A nanobody against a death-on-curing toxin

The starting design is a nanobody that rests its framework and CDR3 on a loop of the target, while CDR2 reaches the neighbouring helices. The target is a type II toxin-antitoxin system death-on-curing family toxin from Oerskovia, possibly just one domain of it. All complexes here are computed models, and every binding outcome is a prediction from them, not a measurement.

Target: MTRYVTLTEAMAVVDRNSWHVRDLGLLDSVCQRPRARMYDVELYEGLDLKAATIMDSANRLHPLHDGNKRLSLILVHVFYALNGRRLVGDQIEMADFVIEVADTHLPLEKMSEWLDAHTRERRG

Starting design: QVQLVESGGGLVQAGGSLRLSCAASGRTISDYIVGWFRQAPGKERDIVAAILNVAAPGYYADSVKGRFTISRDNAKNTVYLQMNSLKPEDTAVYYCNANNDFDGTRGEGQSWGQGTQVTVSS

The predicted pose of the binder on its target:
Amino acid sequence: MTRYVTLTEAMAVVDRNSWHVRDLGLLDSVCQRPRARMYDVELYEGLDLKAATIMDSANRLHPLHDGNKRLSLILVHVFYALNGRRLVGDQIEMADFVIEVADTHLPLEKMSEWLDAHTRERRG
Amino acid sequence: QVQLVESGGGLVQAGGSLRLSCAASGRTISDYIVGWFRQAPGKERDIVAAILNVAAPGYYADSVKGRFTISRDNAKNTVYLQMNSLKPEDTAVYYCNANNDFDGTRGEGQSWGQGTQVTVSS
Repeated sequence: MTRYVTLTEAMAVVDRNSWHVRDLGLLDSVCQRPRARMYDVELYEGLDLKAATIMDSANRLHPLHDGNKRLSLILVHVFYALNGRRLVGDQIEMADFVIEVADTHLPLEKMSEWLDAHTRERRG
Repeated sequence: QVQLVESGGGLVQAGGSLRLSCAASGRTISDYIVGWFRQAPGKERDIVAAILNVAAPGYYADSVKGRFTISRDNAKNTVYLQMNSLKPEDTAVYYCNANNDFDGTRGEGQSWGQGTQVTVSS
């Protein structure tokens, strides 16, 4: 069963980094999108596509006054950790990816492919 | 319970356009995830597009991306499906669905419309 980042957990990340929420409703939207369902259809199937929605939404909606790119990456790290995975790669590689997502609105499918290539199962 | 009425279907030539409407009554449609499904004869009902009840880009099935656009007009309590560049494969009955059950722990909060026929000729 997939575990999701809650608004409370997202606010803890925000507070720990001394960031300032611009719109709490938009931050809630970032947290809720990965679990969206329509009738009997889960709209975003699989951990990588769900993570892509988090990163896309945080960078598209700008729930914070500043730090949305960093927020998106931290929330994706948290999301994977909740689900027994870890995001791997160096800081430059991760930063370049987030910048591309924010600047080009990279399609979710392309984001999912990148994330699949940069995640590993956590030692458990 | 929200009540839904679809309209805007019809016969159109390949390459043409149609706009479907899903008019809601009884409840405010903005509280729901609203989606369009379609069913061709002998096939299962498939999701086409959905608009979330939170701020987010619309969801689209791969077969319609770039050609269909879902939108919402809260003042008219209506959701639209703009269908461009129609193909014979798009021929189906199109159904509107509204759902406000995000995680499946709430009671059933979904409704279906009656359907509207779209026929795309070559």

Numbering runs sequentially along each chain, not by an antibody scheme. The binder's Ile33, Phe37, Ile47, Ala50 and Asn97 surround target Met38, and its Phe37, Gln110 and Trp112 meet target Tyr39. CDR2 lies against target Ser29, Arg33, Arg60 and Leu61, and binder Lys65 forms a salt bridge with target Glu109. Each trial replaces binder residues in the template, the best design so far.

What does Ile33Leu + Gly35Met + Asp103Phe do? Predicted binding is far weaker. In the template, CDR1's Ile33 and Gly35 lie by target Met38, and CDR3's Asp103 grazes target Arg35 and Arg37. The variant has no reliable pose, so the cause is unclear.

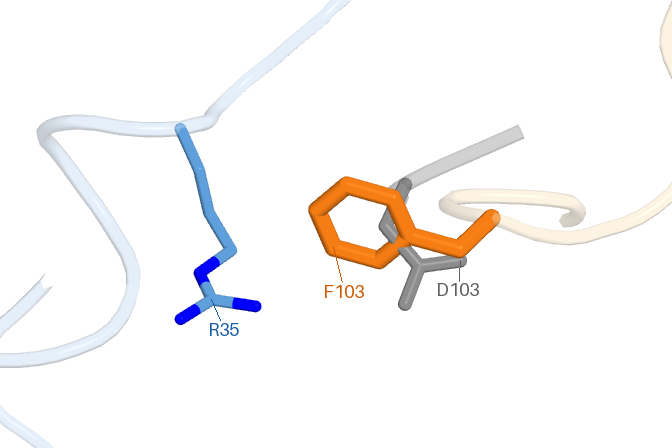
Asp103Phe by target Arg35, with the variant laid onto the template's pose; old side chains are gray, new ones orange and target residues blue. Here and below, any dashes link polar atoms that lie close in one sampled model; a bond that most other predictions lack is treated as absent in the text.

What about Gly35Met alone? It too is predicted to impair binding severely, with no dependable pose. Glycine has no side chain, so it probably leaves room for target Met38 that methionine would fill.

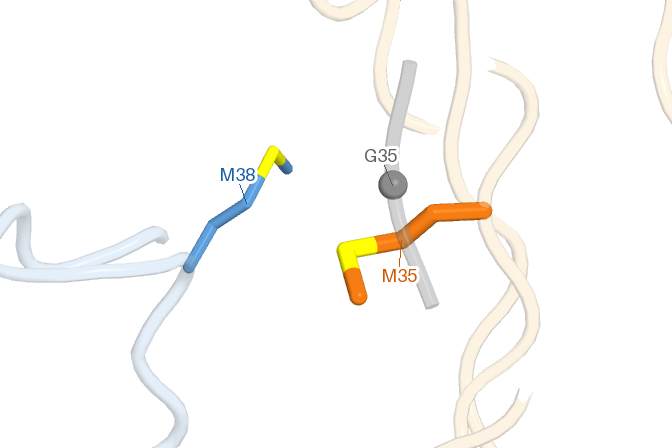
Gly35Met beside target Met38.

How does Ile33Phe + Asn99Gln fare? The pair is predicted to improve binding and becomes the template. In CDR3, Asn99 only brushed the target loop. The longer Gln99 hydrogen-bonds to the backbone of target Arg37 and Tyr39 and presses against Met38. Binder Phe102 gains a backbone hydrogen bond with target Arg37, while Phe33 touches Met38 less than isoleucine did. This trial cannot divide the credit.

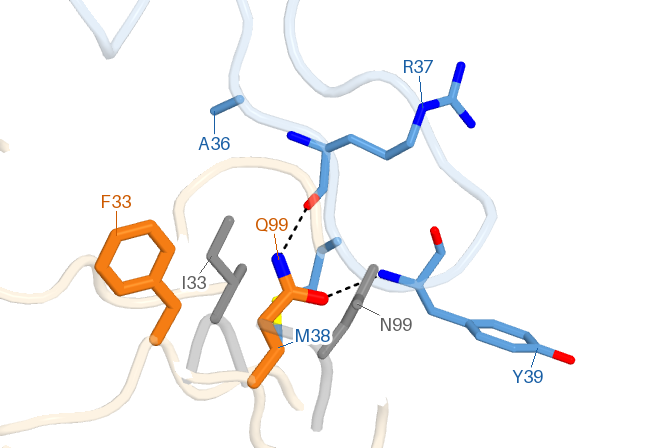
Asn99Gln and Ile33Phe with target Ala36, Arg37, Met38 and Tyr39.

What follows from Asp103His + Gln110Phe? Predicted binding is much weaker. In CDR3, His103 settles against target Arg35, but Phe110 loses glutamine's contact with target Tyr39. The pose shifts, and binder Asn97 leaves target Met38. Losing a negative charge near arginines may also hurt.

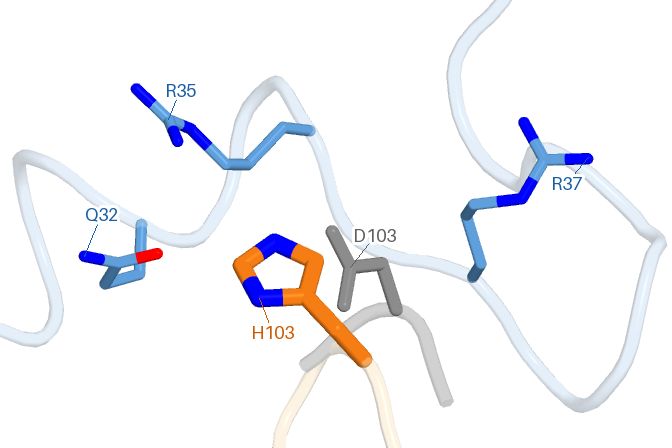
Asp103His near target Gln32, Arg35 and Arg37.

And Ala55Phe + Tyr59Thr + Gln99Phe? These are predicted to impair binding greatly, and no credible pose emerges. Phenylalanine cannot make Gln99's side-chain hydrogen bonds. In CDR2, threonine shortens the residue resting on target Leu43, and Phe55 adds bulk near target Leu61. Any of these could contribute.

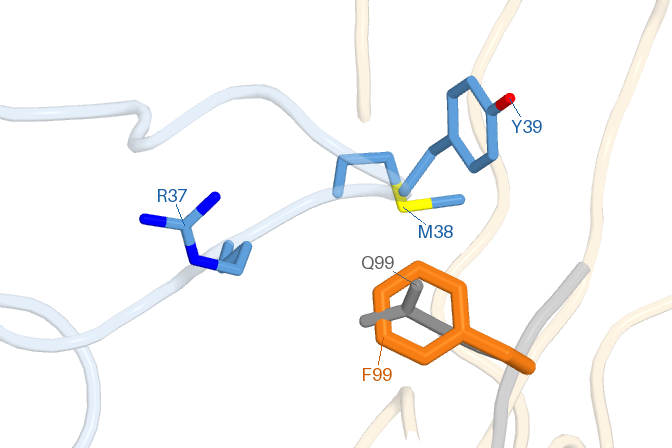
Gln99Phe by target Arg37, Met38 and Tyr39, with the variant laid onto the template's pose.

What happens with Pro57Arg + Tyr59Met in CDR2? Predicted binding is far weaker, and the pose is uncertain. Pro57 lay against target Arg60, where another arginine might be repelled, and methionine removes the ring that covered target Leu43.

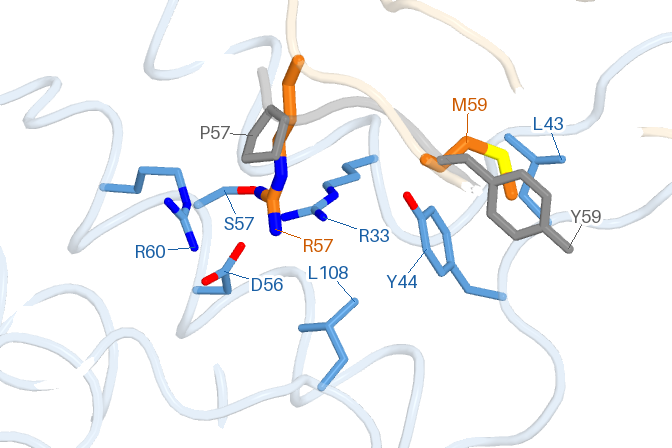
Pro57Arg and Tyr59Met near target Arg33, Leu43, Tyr44 and Arg60, with the variant laid onto the template's pose.

What does Val54Ile change? Predicted binding is stronger, and the replacement is kept. This CDR2 residue still touches target Ser29 and now reaches Leu61, so the extra methyl group probably adds useful hydrophobic contact.

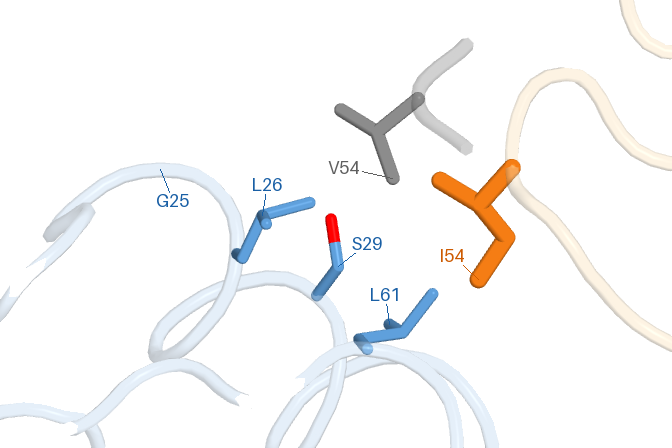
Val54Ile near target Leu26, Ser29 and Leu61.

How about Asn53Trp + Ala55Gly + Ala56Leu? This CDR2 set is predicted to improve binding and is carried forward. Asn53 had no lasting contact, whereas Trp53 hydrogen-bonds to target Ser29 and lies against Gln32, Arg33 and Ala36. Leu56 nestles among target Arg33, Ser57, Arg60 and Leu61, a surface alanine hardly reached. Position 55 stays peripheral, and Ile54 loses its close contacts. The larger side chains plausibly cover the helices better, including the nonpolar stems of the arginines.

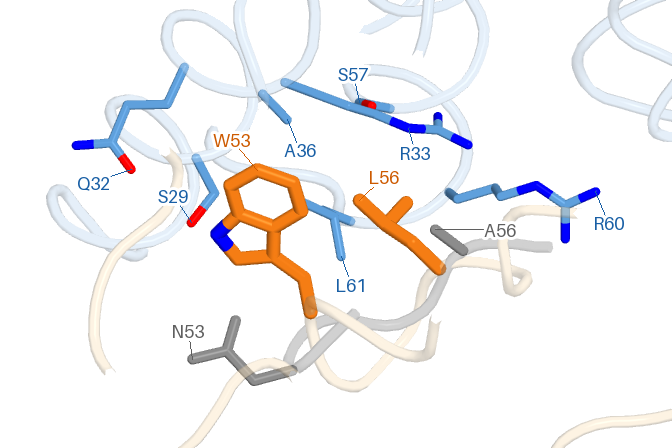
Asn53Trp and Ala56Leu with target Ser29, Gln32, Arg33, Ala36, Ser57, Arg60 and Leu61.

What if Phe33Ile restores the original residue? Predicted binding is weaker. Ile33 regains close contact with target Met38, while binder Leu52 trades target Leu43 for Arg33. The contacts do not clearly explain the loss, though the ring may help position CDR2.

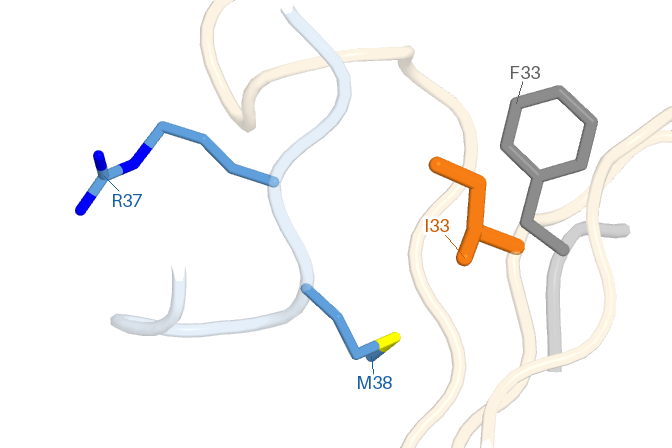
Phe33Ile beside target Arg37 and Met38.

What comes of Val34Met + Phe102Tyr? The pair is predicted to impair binding. Met34 in CDR1 remains marginal to target Met38, and Tyr102 keeps phenylalanine's contacts with target Gln32, Arg35 and Arg37. Elsewhere, binder Phe33 gains contacts while Ile47, Leu52 and Trp53 lose some, suggesting a less favorable fit overall.

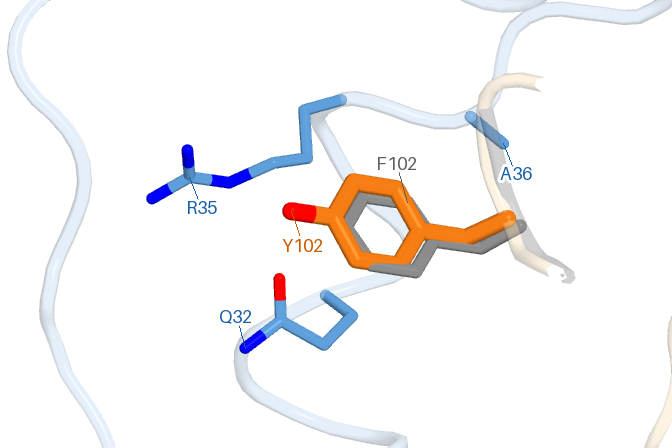
Phe102Tyr near target Gln32, Arg35 and Ala36.

And Phe33Ile + Ile54Trp? Predicted binding is weaker. Ile33 again meets target Met38, and Trp54 spreads over target Leu26, Ser29 and Leu61, but binder Trp53 loses its hydrogen bond to Ser29. The tryptophans may compete for space. Since Phe33Ile alone is also unfavorable, Trp54's share is unknown.

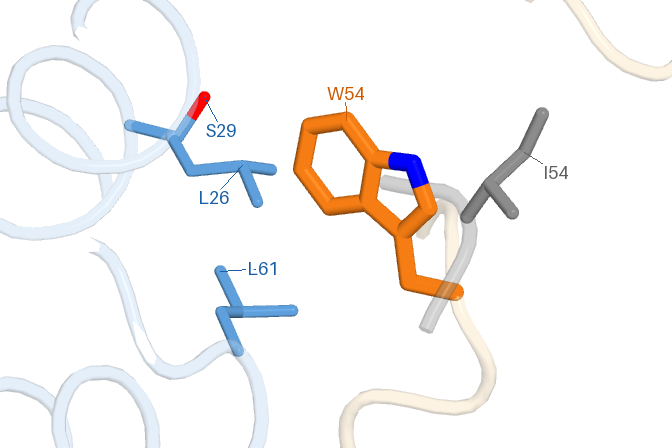
Ile54Trp with target Leu26, Ser29 and Leu61.

What does Phe102Gln do? It is predicted to impair binding. The backbone hydrogen bond to target Arg37 survives, but the packing against Gln32 and Arg35 disappears, which suggests the ring itself contributes.

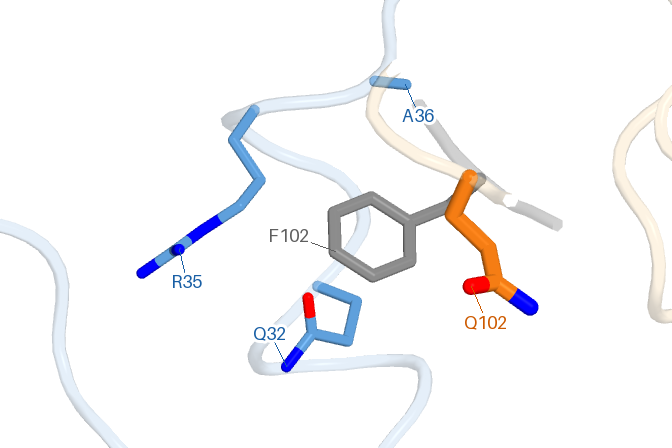
Phe102Gln near target Gln32, Arg35 and Ala36.

How does Trp53Tyr compare? Predicted binding is weaker. Tyrosine only skims target Ser29, giving up the hydrogen bond and the packing on Gln32, Arg33 and Ala36. Tryptophan's broader ring and its NH group seem to suit this helix better.

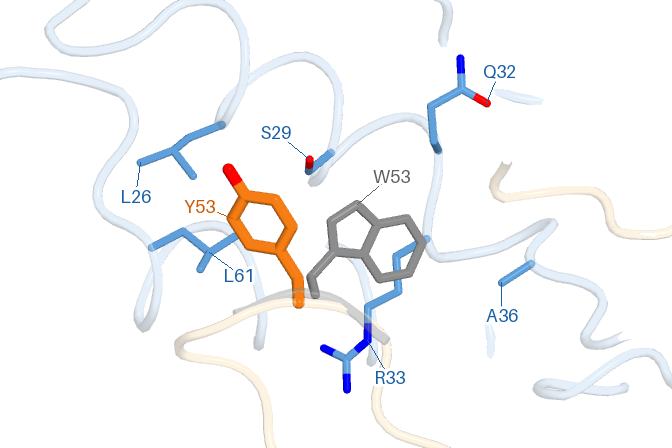
Trp53Tyr near target Ser29, Gln32, Arg33 and Ala36.

What results from Val34Phe + Pro57Thr + Phe102Asp? A large loss of binding is predicted, with no trustworthy pose. The set removes the proline at target Arg60 and the ring at target Gln32 and Arg35. It also enlarges position 34, which probably faces the nanobody's core. Their effects cannot be separated.

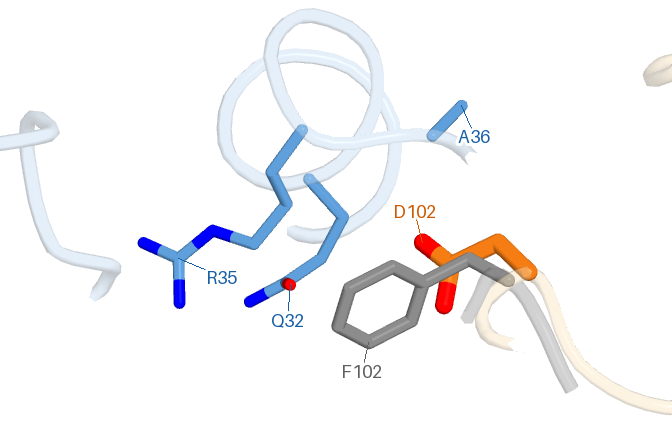
Phe102Asp near target Gln32, Arg35 and Ala36.

What about Gly58Pro + Asn100Arg? Predicted binding is stronger, and both are kept. Neither position, in CDR2 and CDR3 respectively, touches the target consistently before or after. However, binder Asp103 gains a salt bridge with target Arg37, and binder Gly104 a backbone hydrogen bond to it. The benefit is probably indirect, through loop shape.

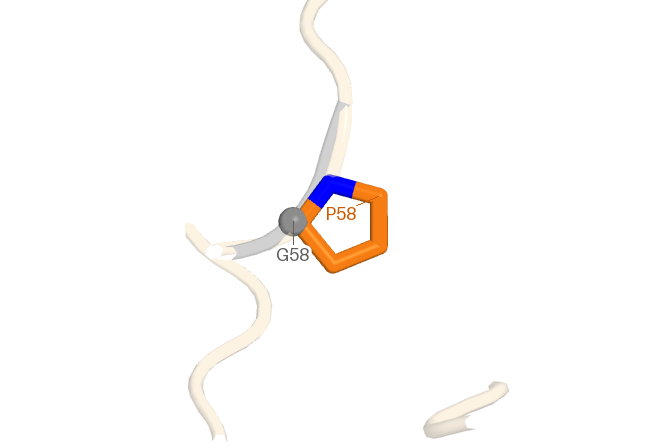
Gly58Pro, with no target residue close enough to be drawn.

This design is the best overall, with a confidently modeled interface and far stronger predicted binding than the start. It carries Ile33Phe + Asn53Trp + Val54Ile + Ala55Gly + Ala56Leu + Gly58Pro + Asn99Gln + Asn100Arg.

Final design: QVQLVESGGGLVQAGGSLRLSCAASGRTISDYFVGWFRQAPGKERDIVAAILWIGLPPYYADSVKGRFTISRDNAKNTVYLQMNSLKPEDTAVYYCNAQRDFDGTRGEGQSWGQGTQVTVSS

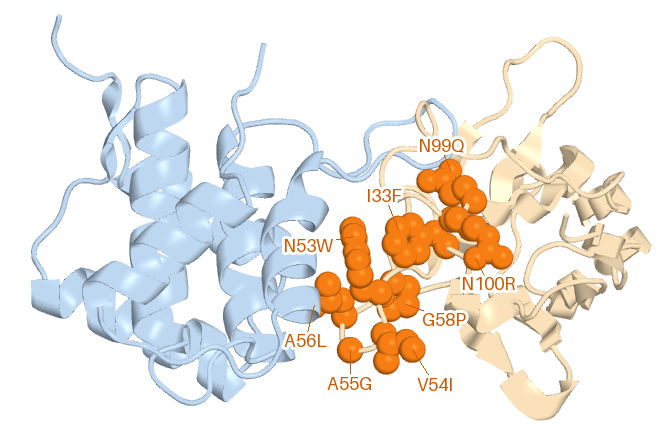
The final complex, with the target pale blue, the binder pale orange and side chains that differ from the start as orange spheres.

The predictions favor a binder that wraps target Met38 and Tyr39 in hydrophobic and aromatic side chains, here Phe37, Ile47, Leu52 and Trp112, while keeping Gly35 small and Phe33 nearby. Along that target loop they favor polar partners: binder Gln99 for its backbone, and Asp103 and Gly104 for its Arg37. On the target's helices they favor broad packing, with binder Trp53 over Ser29 to Ala36, Leu56 and Pro57 at Arg60, and Phe102 at Gln32 and Arg35. Binder Tyr59 on target Leu43 and the Lys65 salt bridge to target Glu109 persist.

The predictions disfavor methionine at binder position 35, isoleucine at 33, tyrosine at 53 and glutamine at 102. Enlarging Val34 or replacing Pro57, Tyr59, Asp103 or Gln110 also looks risky, though those changes were tested only in combinations.